# Refining a minibinder against a Pectinatus C40 family peptidase

Our target is a C40 family peptidase from Pectinatus.

Here is the target sequence: MQYDDLIGIPFKDGGRDKTGLDCWGLAKEIYYRKGIDLPEFNISAMATNRITDALTKNKPLWKKLNKPEEYALVVIKLVCGGWADHVGVCIDNNKFIHAYRRTGVVIDRLPKWQSHIAGFYVPGWLR

And here is the starting binder: NQLGVSDEEIDKMSLEELVELLPKAFEIIDEYAKKNGISVSYGAAYIEAVDNPSEFLKSVAKLQ

A model of the two together, with the target as the first chain:
């Protein structure tokens, strides 16, 4: 339930264990604890199969929420005007946990990041 | 720009036309990230591309 054991794990690009996590790695771990296996993304799969299938043929789409809620993914643009390049997991309507390059795994506040938030999402293929 | 399309052209595209540009868009992001030493969450990019492909493509088209 609580993520105290994850706090302080350092940021590591591609990290998937206690020695280092990146932002997607942290999201996968939290969802894994719920019994949900979030997919891995690599450029080859995204260029050829998953996006095309999601949009045209098979739609295990993300559901966009109007407000944060526990377990929702908060999708972030680290650079204003850029594409979405960062993600965290909401703890409640005010806080989220993320593996951030500058800090490692920390709990952070949604209002602090408001101008960078692209949206809140949950897996649309789950109940 | 490397996509070869303006924001106005993207606004007129059908979903099928937008989807056809996505593989190139991800290649552009990957090359840009590697060249500049930037860490990218492809999960976050995927979520945006699926939710709003037009906005995603516009942001990629602005990269040099």
């Amino acid at each position: 339930m609580q993520y105290d054991d994850l706090i302080g794990i350092p940021f590591k690009d591609g990290g998937r264990d206690k020695t280092g996590l990146d932002c997607w790695g942290l999201a996968k771990e939290i969802y894994y604890r719920k019994g949900i296996d979030l997919p891995e993304f690599n450029i080859s799969a995204m260029a050829t199969n998953r996006i095309t299938d999601a949009l045209t043929k098979n739609k295990p789409l993300w559901k966009k929420l109007n407000k944060p809620e526990e377990y929702a993914l908060v999708v972030i643009k680290l650079v204003c005007g850029g594409w979405a390049d960062h993600v965290g997991v909401c703890i409640d309507n005010n806080k989220f946990i993320h593996a951030y390059r500058r800090t490692g795994v920390v709990i952070d506040r949604l209002p602090k990041w408001q101008s960078h938030i692209a949206g809140f999402y949950v897996p649309g293929w789950l109940r | 720009n490397q996509l070869g399309v303006s924001d106005e052209e993207i606004d007129k595209m059908s979903l099928e036309e937008l989807v056809e540009l996505l593989p190139k868009a991800f290649e552009i992001i990957d090359e840009y990230a590697k060249k500049n030493g930037i860490s990218v969450s492809y999960g976050a990019a995927y979520i945006e591309a699926v939710d709003n492909p037009s906005e995603f493509l516009k942001s990629v088209a602005k990269l040099q």

Every structure and binding effect we discuss is a computed prediction, and none has been measured.

## Round 1: G43A+Y46V+E55P

The G43A+Y46V+E55P variant shows far poorer predicted binding than the starting design. With no reliable pose for it, we can only look at what was there before. Binder Y46 lies against target F41, M46, R50, I51 and W62, a reach that valine probably cannot match. Binder G43 grazes target W24 and F41, where a methyl might crowd, and proline at binder 55 could disturb helix 4. Any of these may be responsible, and we keep the starting design as our incumbent.

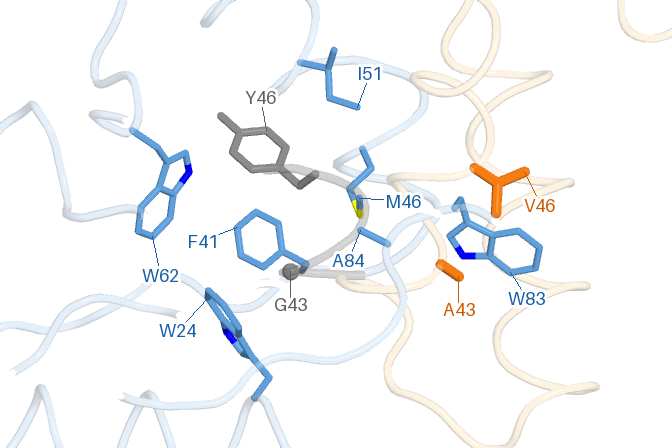
Y46V and G43A are laid onto the earlier pose near target W24, F41, M46, I51 and W62, with old side chains gray, new ones orange and target residues blue. Throughout, dashed lines are the polar contacts of just the one model drawn; the discussion ignores those that don't recur across predictions.

## Round 2: V19I

Predicted affinity after V19I is about the same. In the binder's helix 2, the valine touches target T52 and L55, while isoleucine touches only T52. One more carbon seems to buy nothing here, so valine stays.

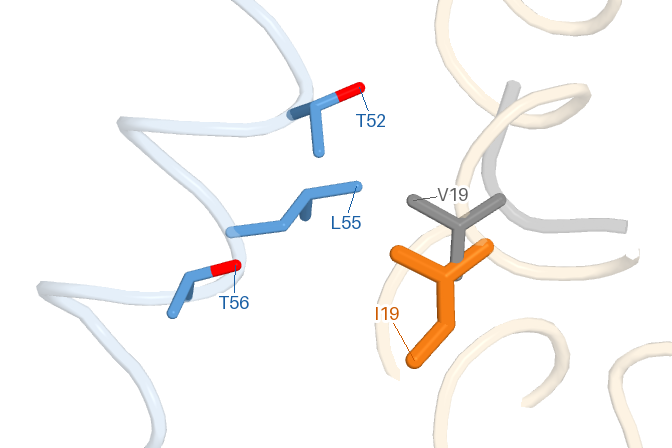
V19I is shown with target T52, L55 and T56.

## Round 3: L22M+F26L+S59Y

Following L22M+F26L+S59Y, we expect the target to be bound far more weakly than by the incumbent. Binder M22 keeps target I51 and adds L55, but the smaller leucine at binder 26 gives up target M46. Binder S59 sits against target G82 and W83, whereas tyrosine finds no lasting partner, and binder F56 loses W83 too. Perhaps that spot suits a small residue, though we cannot divide the blame. All three changes are dropped.

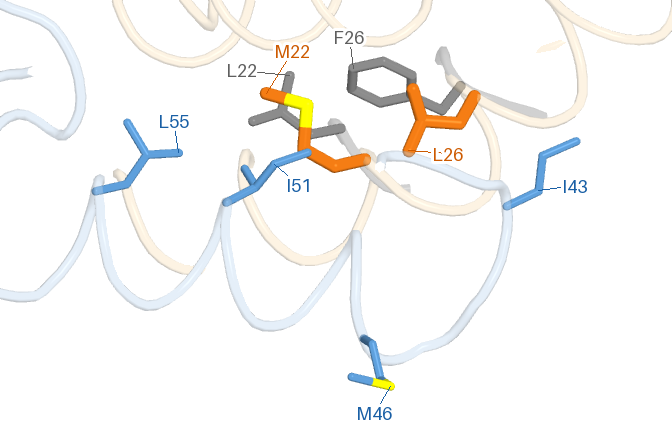
F26L and L22M appear beside target I43, M46, I51 and L55.

## Round 4: E27K

Should the binder carry E27K, its affinity is predicted to rise. The glutamate, in helix 2, has no steady contact, and the lysine only brushes target A47. Binder P23 also comes to rest against target I51, so the helix may seat a little better, but the contacts offer little explanation for a charge reversal helping. E27K joins the incumbent.

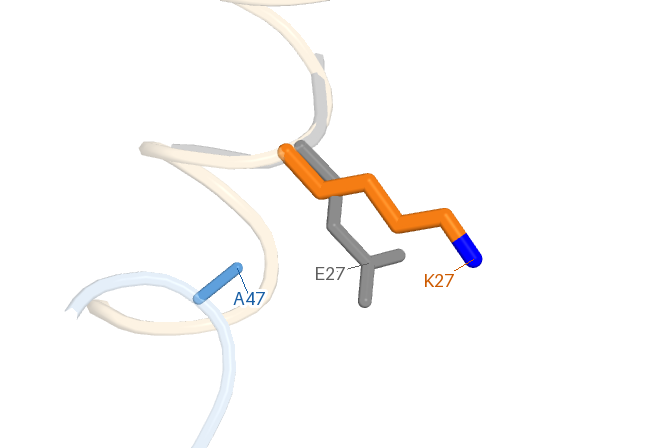
E27K is shown next to target A47.

## Round 5: V50I

The V50I mutation leaves modelled affinity essentially intact. Valine and isoleucine at this position in the binder's helix 3 both lean on target L55. The same hydrophobic job gets done either way, and the incumbent stands.

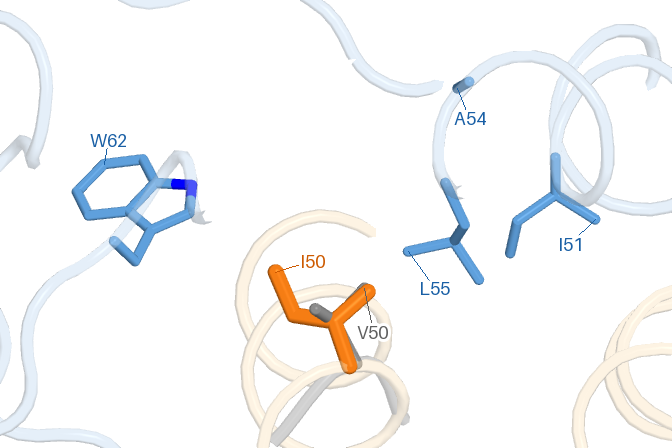
V50I appears with target I51, A54, L55 and W62.

## Round 6: V19I+V50I+N52K

Computed affinity following V19I+V50I+N52K turns out roughly unchanged. Binder I19 touches target T52 and L55, and binder I50 now reaches target W62 as well as L55, but binder L22 loses target I51. Notice the lysine at binder 52. Where asparagine had no steady partner, it hydrogen-bonds to the backbone of target A118, yet brings its positive charge close to target K64. Gains and costs may cancel, and nothing is carried forward.

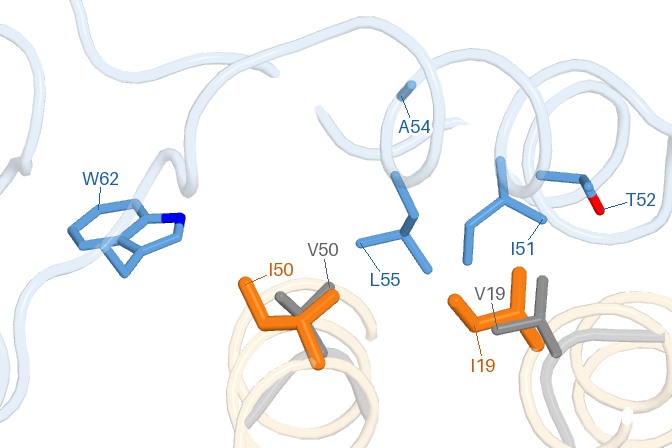
V19I and V50I are shown among target I51, T52, L55 and W62.

## Round 7: E48D

The E48D variant shows poorer predicted binding. Binder E48, in helix 3, makes a salt bridge with target K77 and a hydrogen bond to the backbone of target A84. Aspartate still touches A84 but makes neither bond, and binder F26 and A44 lose contact with target I43 and A84, respectively. The charge is identical, so the likely issue is reach: aspartate is one methylene shorter. We keep the glutamate.

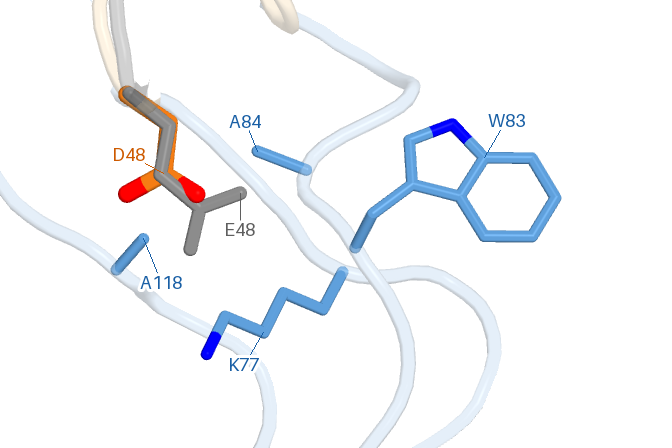
E48D is drawn with target K77, W83 and A84.

## Round 8: S39K+Y42H+A45M

Predicted affinity after S39K+Y42H+A45M is sharply reduced. Lysine at binder 39 abandons the serine's hydrogen bond to target D13, despite its complementary charge. Histidine at binder 42 trades the tyrosine's contacts with target I43 and M46 for F41. Methionine at binder 45 touches target W83, but the backbone-to-backbone hydrogen bond with target A84 is gone. Binder P23 and F26 also come off target I51, which suggests a wider shift that we cannot pin on one change. The incumbent stays.

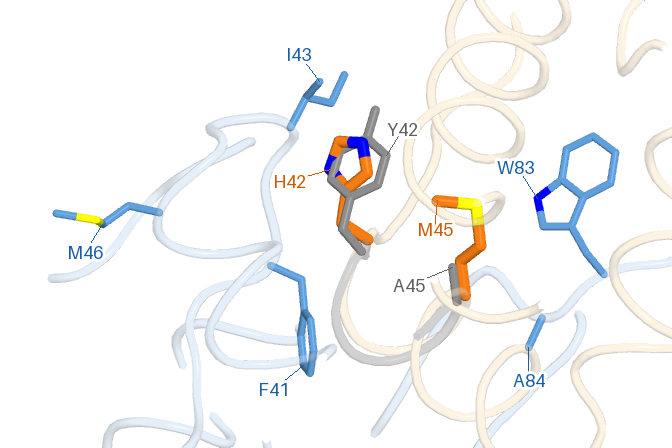
Y42H and A45M appear near target F41, I43, M46, W83 and A84.

## Round 9: S39E

Following S39E, the target should be bound less well than by the incumbent, according to the prediction. Now we see this binder loop position changed alone. Serine touches target F11 and hydrogen-bonds to D13. Glutamate reaches target R101, but loses that bond and puts a negative charge beside D13. Since lysine lost the bond too, a short hydroxyl side chain seems the better fit. Serine remains.

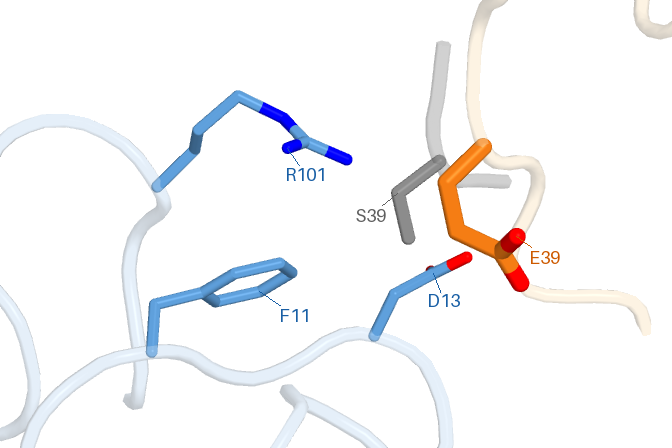
S39E is shown with target F11, D13 and R101.

## Round 10: L63V

With L63V in the binder, modelled affinity goes up. Both leucine and valine, near the binder's C-terminus, rest against target W83. What is new is that binder V60 meets that tryptophan as well. The shorter side chain may let the end of helix 4 settle closer around the ring. We carry L63V forward alongside E27K.

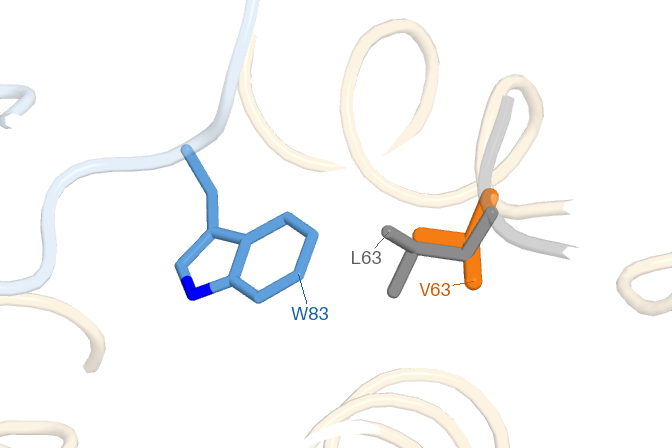
L63V is shown beside target W83.

## Round 11: V19I

The V19I mutation again has little effect on predicted affinity. This time binder V19 touches only target T52, and isoleucine adds L55, the reverse of round 2. That contact apparently comes and goes at little cost, so the incumbent keeps valine.

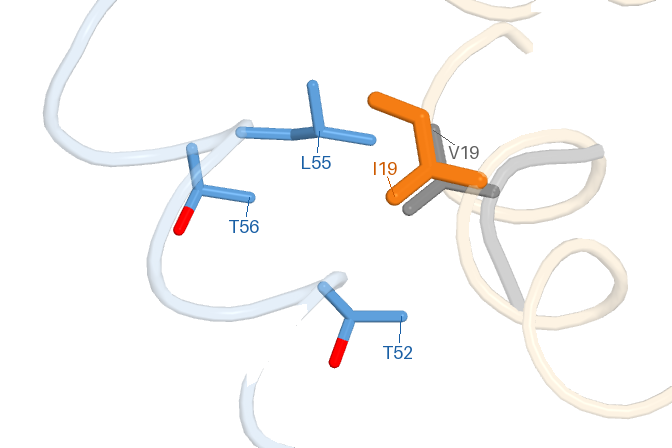
V19I appears next to target T52, L55 and T56.

## Round 12: S39E+I47A+E48K

Computed affinity following S39E+I47A+E48K turns out much lower. No trustworthy pose emerges, so we reason from the incumbent. Binder I47 fills a pocket lined by target W24, W62, V75 and Y121, which alanine would leave largely empty. Lysine at binder 48 would face target K77 with a like charge, and S39E was already unfavorable alone. Each is a plausible contributor, and none is kept.

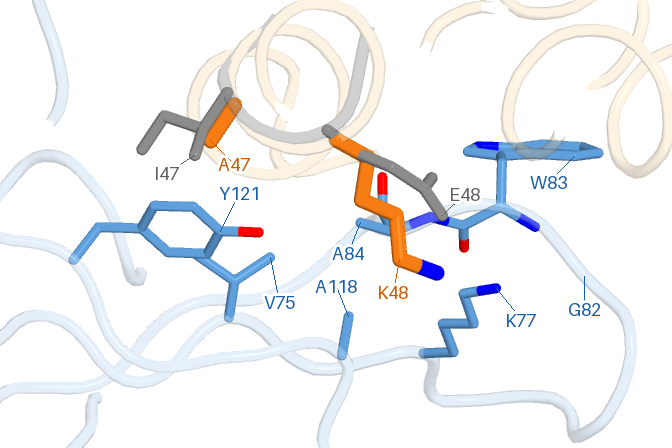
I47A and E48K are laid onto the earlier pose near target V75, K77, A84 and Y121.

## Round 13: Y46F+V50I+N52K

The Y46F+V50I+N52K variant shows about the same predicted binding as the incumbent. Phenylalanine at binder 46 holds target F41 and M46 but lets go of I51 and W62, while binder 50 switches from target L55 to W62. Binder K52 again bonds to the backbone of target A118, close to K64. In this company the tyrosine hydroxyl looks dispensable, which hints that the ring matters more. We stay with the incumbent.

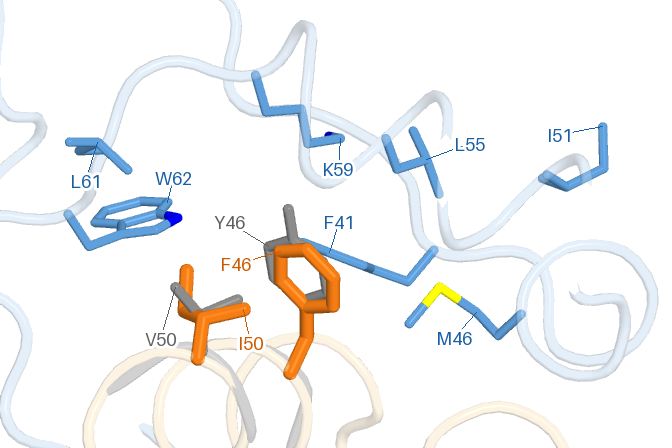
Y46F and V50I are drawn with target F41, M46, I51, L55 and W62.

## Round 14: E8K

Expected affinity after E8K is more or less unchanged. Neither residue, out on the binder's helix 1, makes steady contact with the target. Extra positive charge evidently does not help just anywhere, and E8K is left behind.

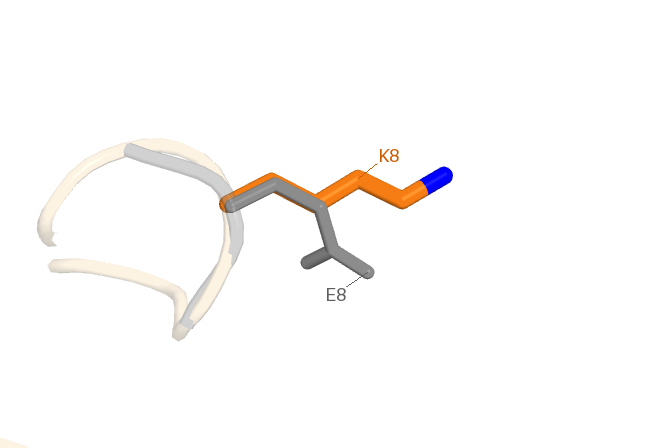
E8K is shown with no target residue close enough to draw.

## Round 15: V19T+D30E+S54P

Following V19T+D30E+S54P, the target is predicted to be bound about as well as by the incumbent. Binder 19 swaps its packing against target T52 for a backbone hydrogen bond to it, and touches L55. Binder 30 meets target I43 whether it is aspartate or glutamate, and binder 54 has no stable partner as serine or proline. These positions look forgiving, but we adopt none of the changes.

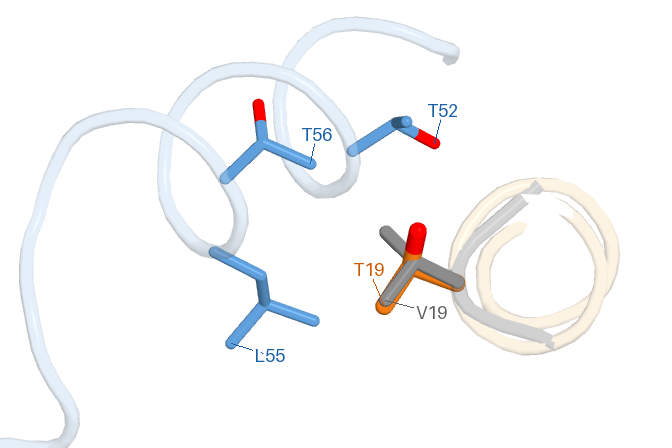
V19T is shown near target T52, L55 and T56.

## Round 16: V50I

Should the binder take V50I now, its modelled affinity will hold about steady. Isoleucine keeps the valine's contact with target L55 and extends to W62. An added hydrophobic contact, then, need not mean a predicted gain. Valine stays.

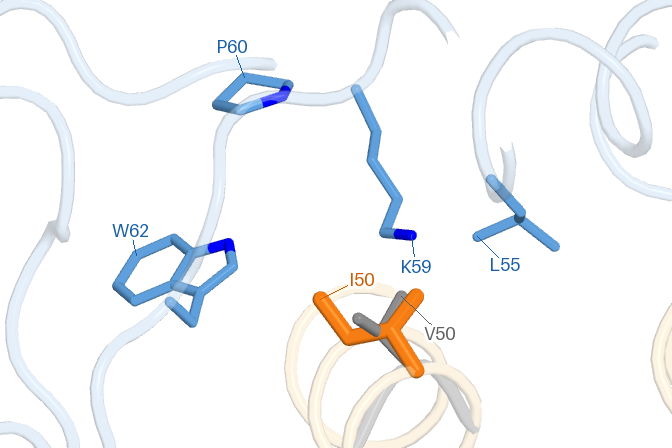
V50I appears with target L55, K59, P60 and W62.

## Round 17: S41G+I47L+N52K

The S41G+I47L+N52K combination boosts predicted affinity. Glycine at binder 41 loses the backbone-to-backbone hydrogen bond with target D85, yet its neighbors find new partners: binder S39 bonds to target R101, binder V40 makes a backbone hydrogen bond to target W83, and binder Y42 reaches target F41. Glycine's flexibility may let the loop rearrange, although binder S39, V40 and V60 give up contacts with target F11, D85 and W83, respectively.

Leucine at binder 47 occupies the same pocket of target W24, W62, V75 and Y121, and binder K52 repeats its bond to target A118. N52K has also appeared in neutral combinations, and no change here was tried alone, so the credit goes to the set. All three enter the incumbent.

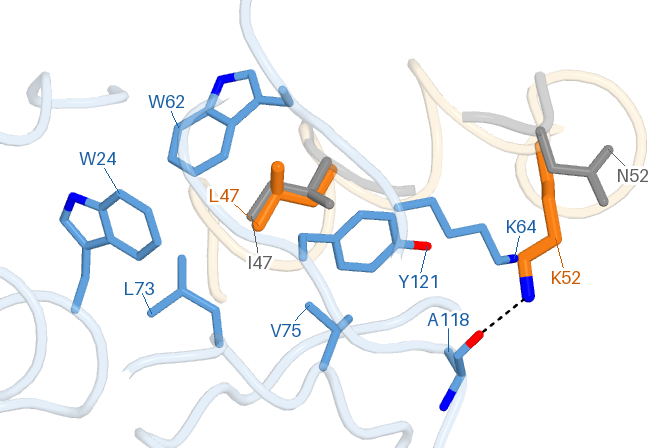
I47L and N52K are shown among target W24, W62, K64, V75, A118 and Y121.

## Round 18: V50I

Computed affinity following V50I turns out lower on this background. Isoleucine again adds target W62 to L55, and binder V60 regains target W83. But binder L22 loses target I51, and binder V40 loses its backbone bond to W83. Perhaps the extra bulk fits less easily near the new leucine at binder 47. A previously neutral change can carry a cost once its surroundings change, and we keep valine.

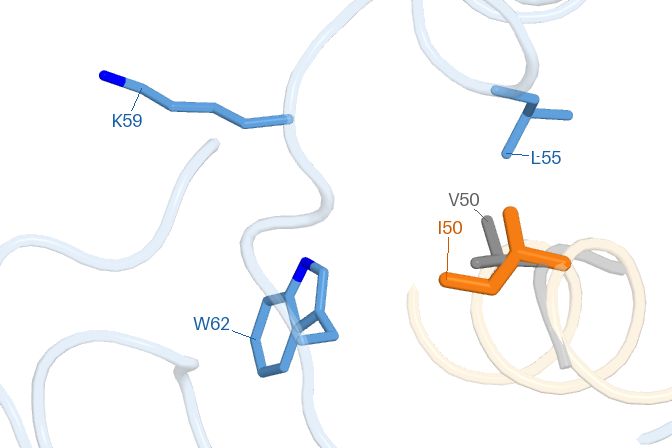
V50I is drawn beside target L55, K59 and W62.

## The resulting design

Our best design carries E27K+S41G+I47L+N52K+L63V. It is predicted to bind far better than the starting binder, and its interface is modelled with confidence.

Here is its sequence: NQLGVSDEEIDKMSLEELVELLPKAFKIIDEYAKKNGISVGYGAAYLEAVDKPSEFLKSVAKVQ

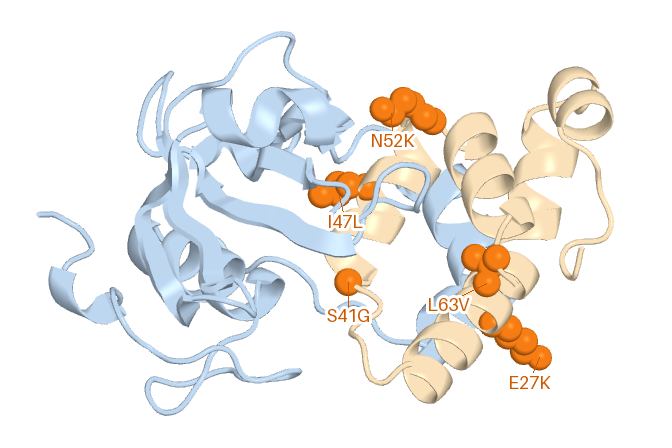
The whole final complex shows the target in pale blue and the binder in pale orange, with side chains that differ from the start as orange spheres.

## What this target wants

So what do the predictions favor? Start with helix 3 of the binder. They favor a bulky aliphatic residue at 47, leucine in our best design, for the pocket of target W24, W62, V75 and Y121. Aromatic rings at binder 42 and 46 cover target F41 and M46, and alanine at binder 45 goes with a backbone bond to target A84. Binder L22, P23 and F26 extend the hydrophobic surface over target I51.

For polar contacts, they favor glutamate at binder 48, long enough to reach target K77, and serine at binder 39 for target D13 and R101. Binder D51 pairs with target K64 and Y121, though it was never varied.

Around target W83, binder I29, Y32 and F56 provide packing, and the predictions favor compact valine at binder 63. Lysine at binder 27 is favored for less obvious reasons, while G41, L47 and K52 are supported only as a group. Binder 8, 19, 30 and 54 appear tolerant of the changes tried.

The clearest things to avoid are a shortened acid at binder 48, glutamate at binder 39 beside target D13, and isoleucine at binder 50 in this final setting. More tentatively, because the evidence comes from combined changes, the predictions argue against shrinking binder 26, 42, 46 or 47, enlarging binder 43, 45 or 59, and putting lysine at binder 39 or 48 or proline at binder 55.